The target was a VOC family protein from Weeksellaceae.

Target sequence: MITDIIAKLPMRQKGLTLNFYKKLGFTVFGNEFDNYLMLQRDNLQLHFFEFKNLVPDENYGQIYIRTTSIEDLFNTFIENKVAIHPNGHLAEKIWGQKEFSILDPDSNLITFGETLN

Starting binder sequence: GEVVAEVTVDLNEGELEIESSDDMLKKYMEEQFETLLDYHRENGQSPKELKRNVHFIVKDLRGHFPQYDYKAIVREDEDGNLFVDLVVREIN

Structure prediction before any mutation:
Amino acid sequence: MITDIIAKLPMRQKGLTLNFYKKLGFTVFGNEFDNYLMLQRDNLQLHFFEFKNLVPDENYGQIYIRTTSIEDLFNTFIENKVAIHPNGHLAEKIWGQKEFSILDPDSNLITFGETLN
Amino acid sequence: GEVVAEVTVDLNEGELEIESSDDMLKKYMEEQFETLLDYHRENGQSPKELKRNVHFIVKDLRGHFPQYDYKAIVREDEDGNLFVDLVVREIN
């Protein structure tokens, strides 16, 4: 039985990544390492490995996060002053999902989605 | 690889031209670049800001249509008019 799948994304500076994801409601958990960051929110984990020479324009890192209350989540991010690009603004997509997207400090693309009914 | 789509955006005239052999890609790109044009009409963009916004669009396209390769150029002419050119190709 498989129990979890966890994304690992690159980061250039641990402190910048931590500050960004705290605004998204993530918290640090587990052991602390200088070159690795482990975050959690709800029942999800997200990890980051240090890549100081990362070129953000060449970063293909991305994840898709499902939610059951995307409008509330979006409004909370706006209230917490998370920058949301106009092209990433909350919208219904042609593939049957309601989504919004953000870029983190290292240009990892984070998309939040909820199935349309 | 073979060209699948070509996009030209004229930010100053608010014009969008898309040629695509993939109808779903075309529809999605129309939505994304119309949003970019609306943003520019309401707020204006420097060349640097436009480059960042185009970077977002390309990352989003790669996320949703990962079978293609994308090359985008932001350009400014002698009169300060801003343009975006995007070429979409099959990977192989």
């Amino acid at each position: 039985m498989i129990t979890d799948i966890i994304a690992k994304l690159p980061m250039r500076q641990k402190g910048l990544t931590l500050n960004f994801y705290k605004k998204l409601g993530f918290t640090v958990f587990g052991n602390e390492f200088d070159n690795y960051l482990m975050l959690q929110r709800d029942n999800l984990q997200l990890h980051f490995f240090e890549f100081k020479n990362l070129v953000p324009d060449e970063n293909y890192g991305q994840i898709y996060i499902r939610t059951t209350s995307i409008e509330d989540l979006f409004n909370t991010f706006i209230e917490n002053k998370v920058a949301i690009h106009p092209n990433g603004h909350l919208a219904e997509k042609i593939w049957g999902q309601k989504e919004f997207s953000i870029l983190d400090p290292d240009s990892n693309l984070i998309t939040f989605g909820e199935t349309l009914n | 690889g073979e060209v699948v789509a070509e996009v030209t955006v004229d930010l100053n005239e608010g014009e969008l031209e898309i040629e695509s052999s993939d109808d779903m890609l075309k529809k999605y790109m129309e939505e994304q670049f119309e949003t970019l044009l609306d943003y520019h009409r309401e707020n204006g963009q420097s060349p640097k800001e436009l480059k960042r916004n185009v970077h977002f669009i390309v990352k989003d396209l790669r996320g949703h249509f990962p079978q293609y390769d994308y090359k985008a150029i932001v350009r400014e002419d002698e009169d300060g008019n801003l343009f975006v050119d995007l070429v979409v190709r099959e990977i192989n």

All structures and binding effects described here were computed, and none has been tested by experiment.

The first candidate carried Y28E+P47Y. Y28, in binder helix 1, lay against target W95, while P47, in helix 2, made no lasting contact. The pair was predicted to be neutral, and the starting design remained the parent. E28 still touched W95 and added a salt bridge to target K93, and Y47 stayed out of the interface. The new charge pair may only have offset the loss of an aromatic ring.

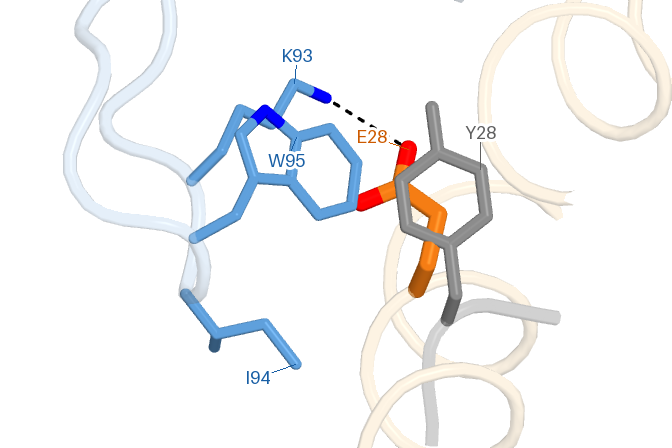
Y28E near target K93, I94 and W95, with the old side chain in gray, the new one in orange and target residues in blue. Dashes in these pictures mark polar contacts in a single prediction; some don't hold up in repeat predictions, and the text doesn't count them.

E31Y+H64R changed a helix 1 glutamate that grazed target I94 and a helix 2 histidine that rested on target W95. This candidate scored above the parent and replaced it. Y31 packed against target K93, and R64 kept W95 while forming a salt bridge with target E99. These gains apparently outweighed R64's proximity to the positive K93 and the loss of binder M24 and K27 from I94, though neither mutation could be credited alone.

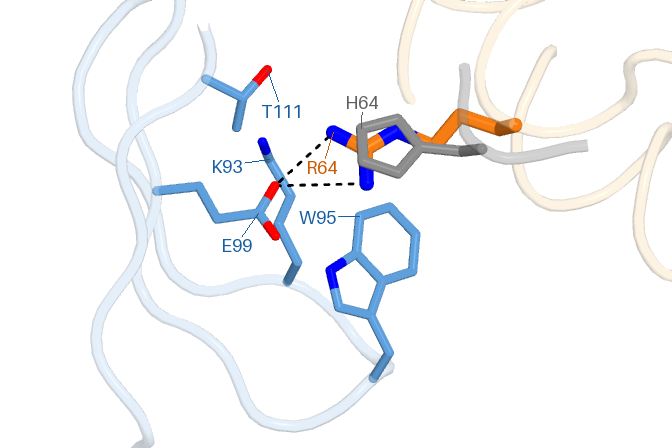
H64R with target K93, W95, E99 and T111.

In Y28L+K59M, the tyrosine on target W95 was replaced along with a helix 2 lysine that hydrogen-bonded to the backbone of target P56 and N59 and lay against L103. The candidate scored far below the parent and was dropped. No reliable binding mode emerged. Methionine resembles the hydrocarbon stem of lysine but lacks its amine, so lost backbone hydrogen bonds were one plausible cause.

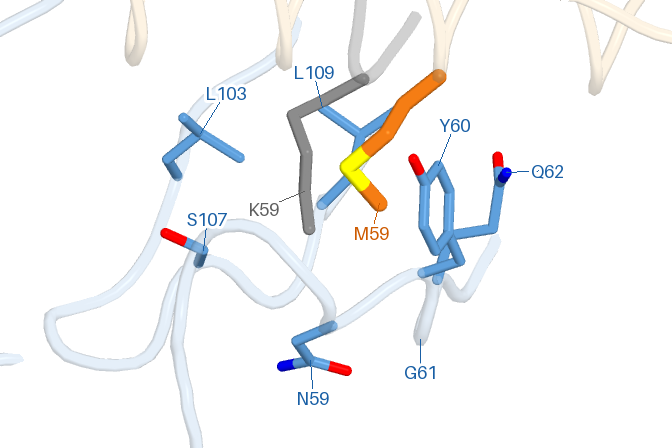
K59M with target N59, Y60, G61, Q62, L103, S107 and L109.

Y28M+K59V revisited the same residues, the ring on target W95 and the lysine bonded to the target backbone. The prediction was deleterious, so the parent stayed. M28 held on to W95, and V59 touched target Y60 and L109, with a main-chain hydrogen bond to Q62. The lysine's bonds to P56 and N59 were gone, and the new nonpolar contacts probably did not make up for them.

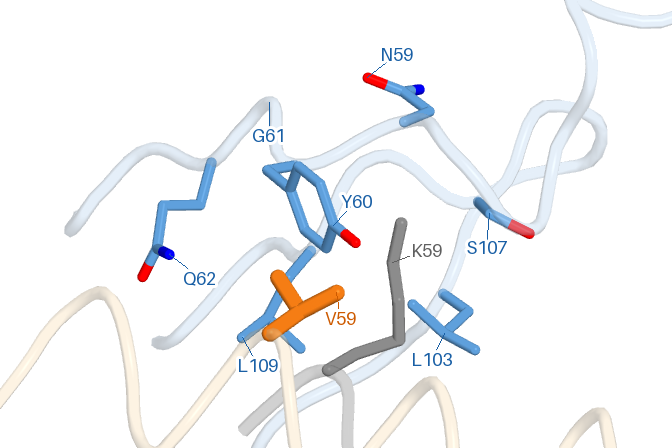
K59V with target N59, Y60, G61, Q62, L103, S107 and L109.

Next came Y28E+H55F. Y28 sat on target W95, and H55, in helix 2, hydrogen-bonded to target D57 and S107. Predicted to be beneficial, this combination became the parent. E28 again paired with target K93, F55 packed against target D57, L103 and S107, and binder M24 and K27 returned to target I94. The earlier neutral result with Y28E hinted that the phenyl ring contributed, although that test had a different parent and partner mutation.

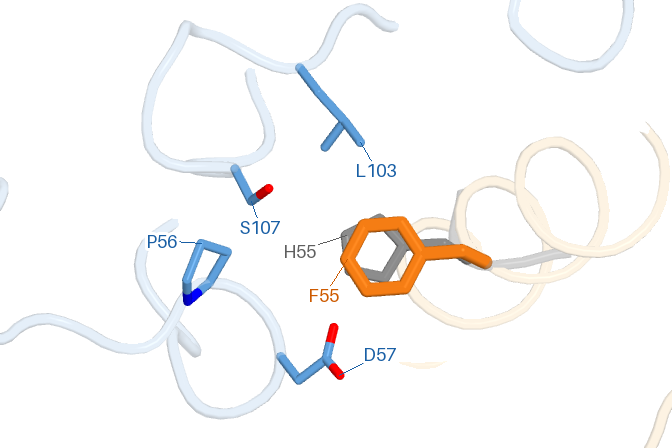
H55F with target P56, D57, L103 and S107.

M24V+R62I altered a helix 1 methionine spanning target I94 and W95 and a helix 2 arginine lying on target Y60. It scored below the parent and was set aside. V24 reached only I94, I62 still touched Y60, and binder F55 and K59 both left target L103. The shorter, branched side chains may have supported these two edges of the interface less well.

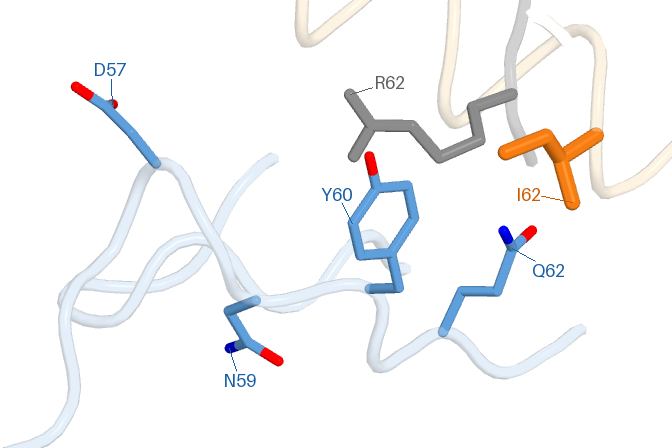
R62I with target D57, N59, Y60 and Q62.

T35V+F56W addressed the middle of the site. T35, in helix 1, touched target P86 and N87, and F56, in helix 2, sat among target H85, N87, G88, S101 and L103. The candidate scored above the parent, and both mutations were carried forward. Each new residue kept the same partners, while binder F55 lost target L103 and S107, so the contacts alone did not explain the gain. Valine may have suited the nonpolar proline ring, and the larger indole may have filled its space more fully.

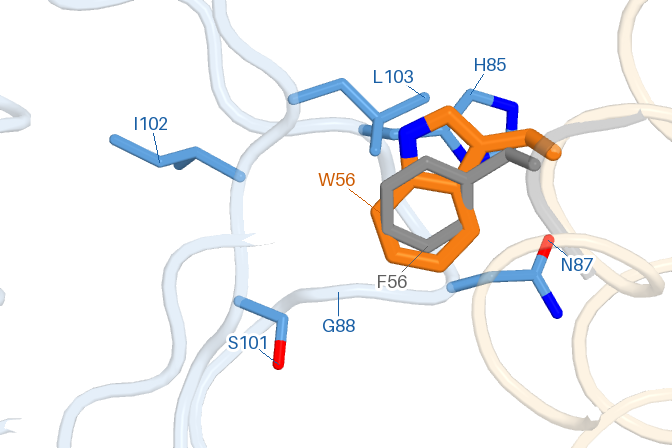
F56W with target H85, N87, G88, S101, I102 and L103.

W56S+G63Q changed that central tryptophan and a helix 2 glycine whose backbone hydrogen-bonded to target Q62. The pair was predicted to be strongly deleterious and was not kept. The complex could not be modeled with confidence. Serine would leave most of the indole's space empty, and glutamine might crowd a close backbone approach.

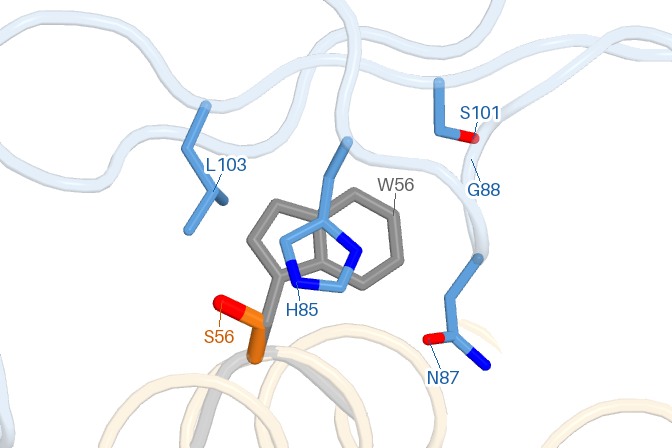
W56S laid onto the parent's pose, with target H85, N87, G88, S101 and L103.

With M24I+F83Y, the methionine on target I94 and W95 was mutated together with a strand 4 phenylalanine outside the interface. The score was essentially unchanged, and so was the parent. I24 retained both partners, unlike the earlier valine, and Y83 made no steady contact. Position 24 seemed to accept another hydrophobic residue provided it reached far enough.

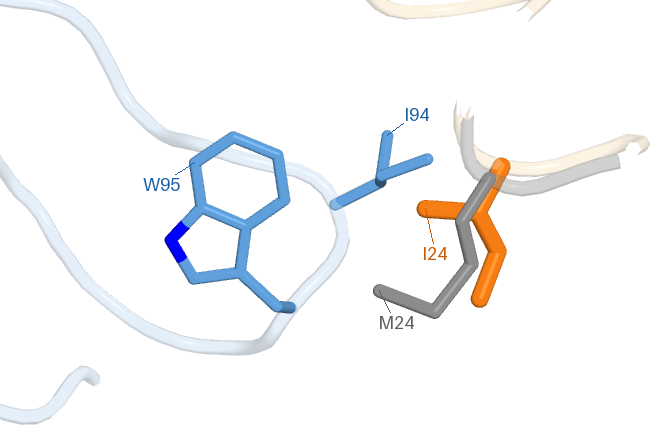
M24I with target I94 and W95.

E28I+F55H replaced the glutamate that paired with target K93 and touched W95, and the phenylalanine resting on target D57. This candidate fell far below the parent and was discarded. I28 touched W95 without a salt bridge, while H55 hydrogen-bonded to the D57 backbone. Binder M24 also lost W95, and binder G63 lost target Q62. Giving up both the charge pair and the phenyl ring probably cost more than the new hydrogen bond returned.

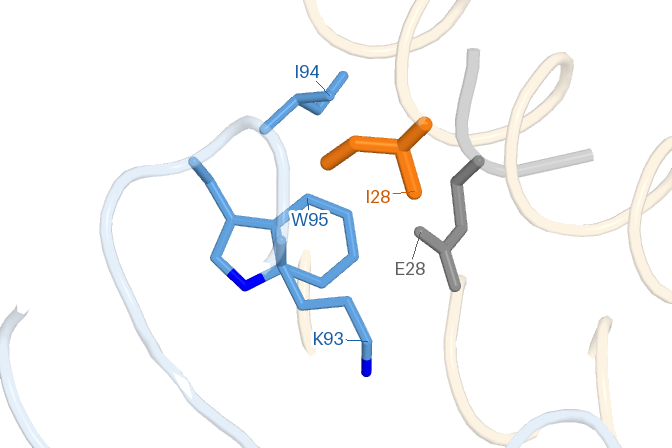
E28I with target K93, I94 and W95.

The following candidate, E28N+Q32N, mutated two helix 1 residues: the salt-bridge partner of target K93 and a glutamine hydrogen-bonded to target N87. Its predicted effect was strongly deleterious, leaving the parent in place. N32 preserved the bonds to N87, but N28 touched only target W95. The missing charge was the most visible explanation, although the shorter side chain at 32 could also have mattered.

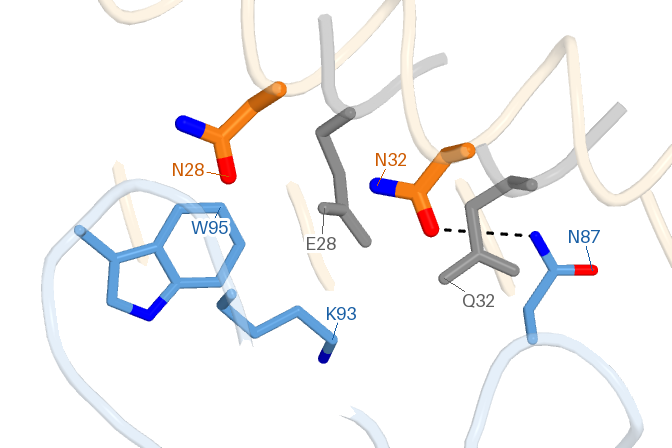
E28N and Q32N with target N87, K93 and W95.

V35F+R62I involved the valine against target P86 and N87 and the arginine on target Y60, which in this parent also hydrogen-bonded to the backbone of target D57. It scored far below the parent and went no further. Its placement on the target was uncertain. A phenyl ring may have been too bulky beside P86, and isoleucine could not supply the arginine's hydrogen bond.

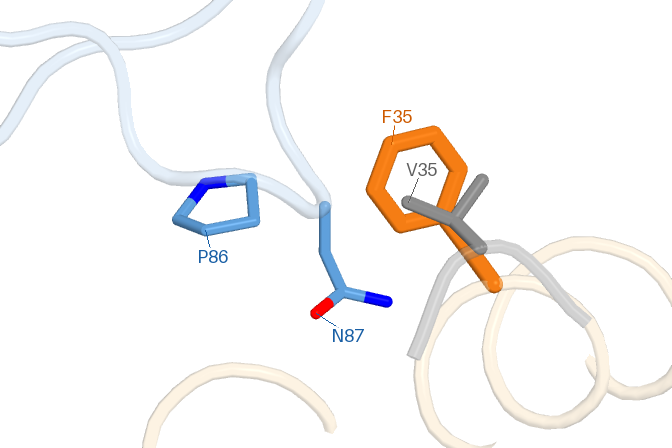
V35F with target P86 and N87.

In M24E+K59Q, the methionine had covered target I94 and W95, and the lysine had bonded to the backbone of target N59 and S107 while touching L103. A large deleterious effect was predicted, and the parent was retained. No dependable complex was obtained. Glutamate would bring a charge to a hydrophobic patch, and the shorter, neutral glutamine was probably a poor substitute for an amine among backbone carbonyls.

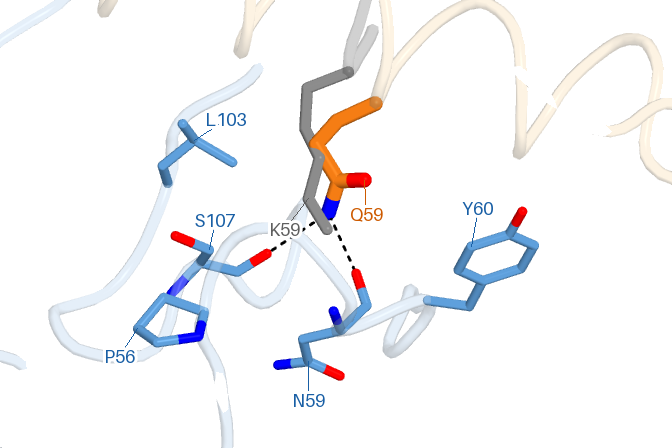
K59Q with target P56, N59, Y60, L103 and S107.

V35L+F55I exchanged hydrophobic residues at the contact with target P86 and N87 and the contact with target D57. The result scored far below the parent and was rejected. L35 kept N87 but lost P86, and I55 still touched D57. So small a change in contacts did not readily explain the drop. Shape may have mattered, with a compact branch preferred at 35 and a flat ring at 55.

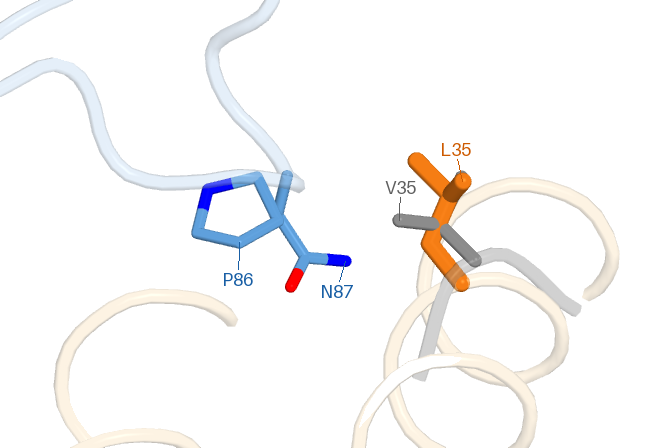
V35L with target P86 and N87.

R62H+F65K changed the arginine at target D57 and Y60 and a binder loop residue that only brushed target W95. This pair was predicted to be highly deleterious and was not adopted. H62 stayed on Y60 without the bond to D57, and K65 had no stable partner. Binder K59 and G63 lost target L103 and Q62, respectively. Histidine probably lacked the necessary reach, and a charge at 65 might have disturbed the binder's own packing.

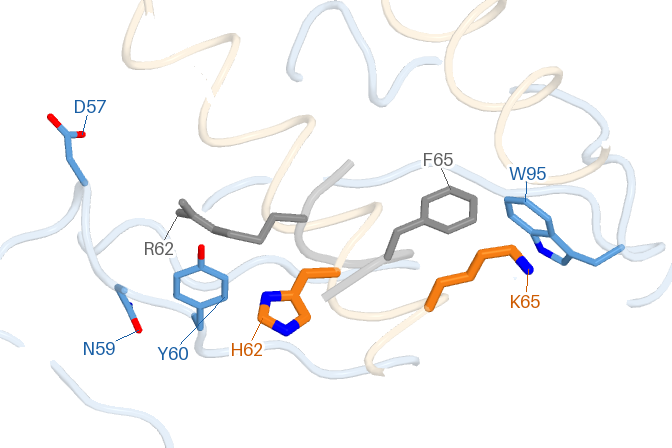
R62H and F65K with target D57, N59, Y60 and W95.

K59Q+R64E mutated two basic residues of helix 2, one bonded to the backbone of target N59 and S107 and the other lying on target W95. The candidate scored far below the parent, which stood. The modeling did not settle on a trustworthy arrangement. Besides removing the lysine amine, the pair introduced a negative charge where arginine had earlier paired with target E99, possibly causing repulsion.

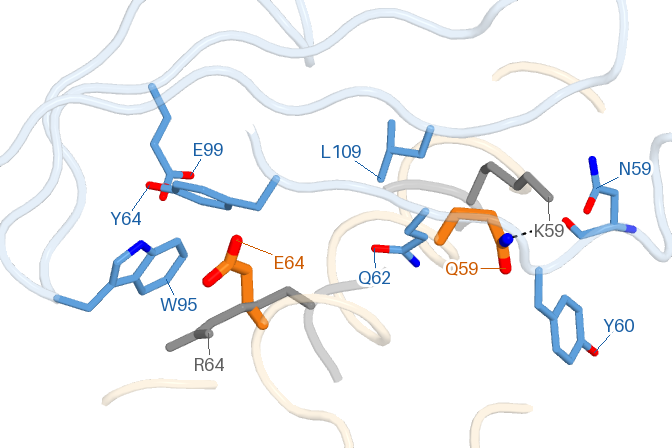
K59Q and R64E with target N59, Y60, Q62, Y64, W95, E99 and L109.

F55V+K59S shortened the ring on target D57 and the lysine that reached target N59, L103 and S107. The predicted effect was severely deleterious, and neither mutation was kept. V55 only skimmed the surface, and S59 made just a main-chain hydrogen bond to target Q62. The binder shifted, and its M24 and K27 came away from target I94. These helix 2 side chains may therefore have helped position helix 1 as well.

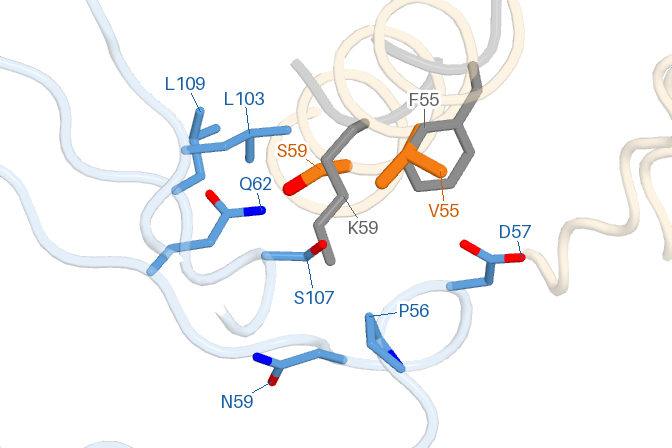
K59S and F55V with target P56, D57, N59, Q62, L103, S107 and L109.

Y31W+G63Y enlarged the tyrosine, which now rested on target A91, and the glycine bonded to target Q62. It scored far below the parent and was abandoned. W31 added target N87, and Y63 packed against target Q62, Y64 and L109, but the backbone hydrogen bond at 63 disappeared. The extra contacts thus brought no predicted advantage. As with the earlier glutamine, a side chain at 63 may have obstructed a close fit.

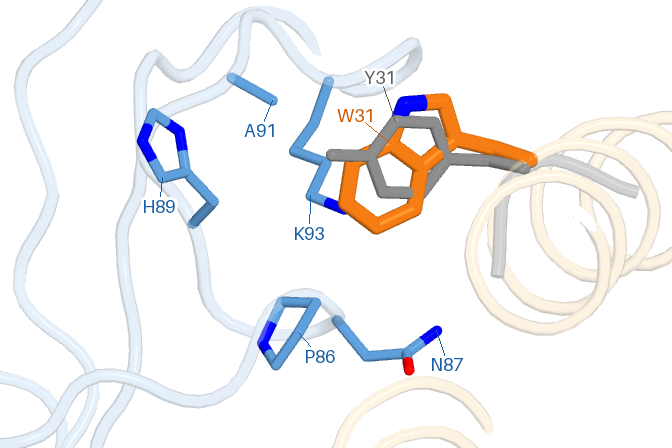
Y31W with target P86, N87, H89, A91 and K93.

E28L+F65M replaced the glutamate at target K93 and W95 and the loop phenylalanine at the edge of W95. The pair was predicted to be strongly deleterious, so the parent was kept. L28 touched W95 alone, and M65 made no lasting contact. Binder R64 regained its salt bridge to target E99 but again sat near K93. E28 may have served both to pair with that lysine and to offset the nearby positive charges.

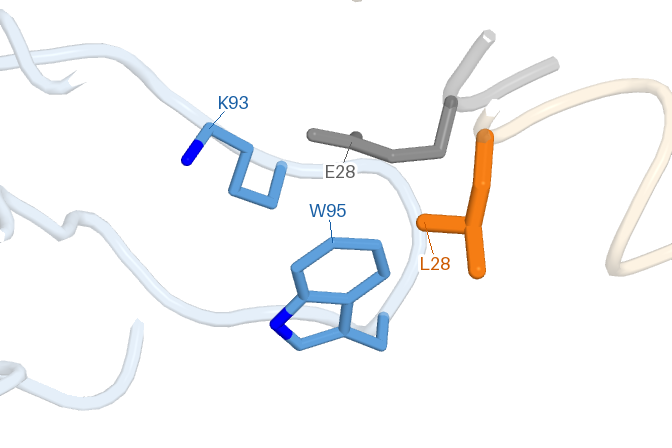
E28L with target K93 and W95.

The best design was the parent established by T35V+F56W, carrying Y28E+E31Y+T35V+H55F+F56W+H64R in all. It scored far above the starting design, and its interface was predicted with confidence.

Final binder sequence: GEVVAEVTVDLNEGELEIESSDDMLKKEMEYQFEVLLDYHRENGQSPKELKRNVFWIVKDLRGRFPQYDYKAIVREDEDGNLFVDLVVREIN

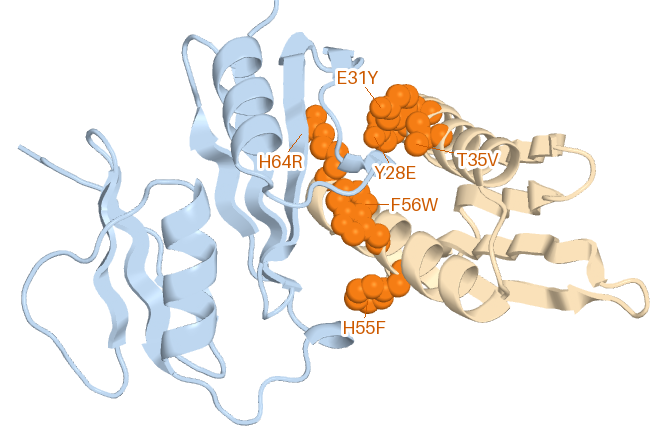
The final complex, with the target in pale blue, the binder in pale orange and side chains that differ from the start as orange spheres.

The predictions favored two binder helices gathered around target H85 to G88, though paired mutations left each position's share an inference. At the center, they favored a large aromatic at binder 56, reaching target S101 and L103, and a compact valine at 35 against target P86 and N87. Binder Q32 and N53 supplied hydrogen bonds to target N87 and H85, with binder Y39 and I57 packing alongside.

At target K93, I94 and W95, the preferred binder residues were glutamate at 28, methionine or isoleucine at 24 and arginine at 64, with tyrosine at 31 on nearby target A91. Along target D57 to Q62, they were phenylalanine at 55, lysine at 59 and arginine at 62 for hydrogen bonds to the target backbone, and glycine at 63. Every candidate that replaced binder K59, R62 or G63 scored lower. The predictions also argued against removing the charge of E28 once the other gains were in place, shrinking 55 or 56, enlarging 35, replacing F65, or putting an acid at 24 or 64.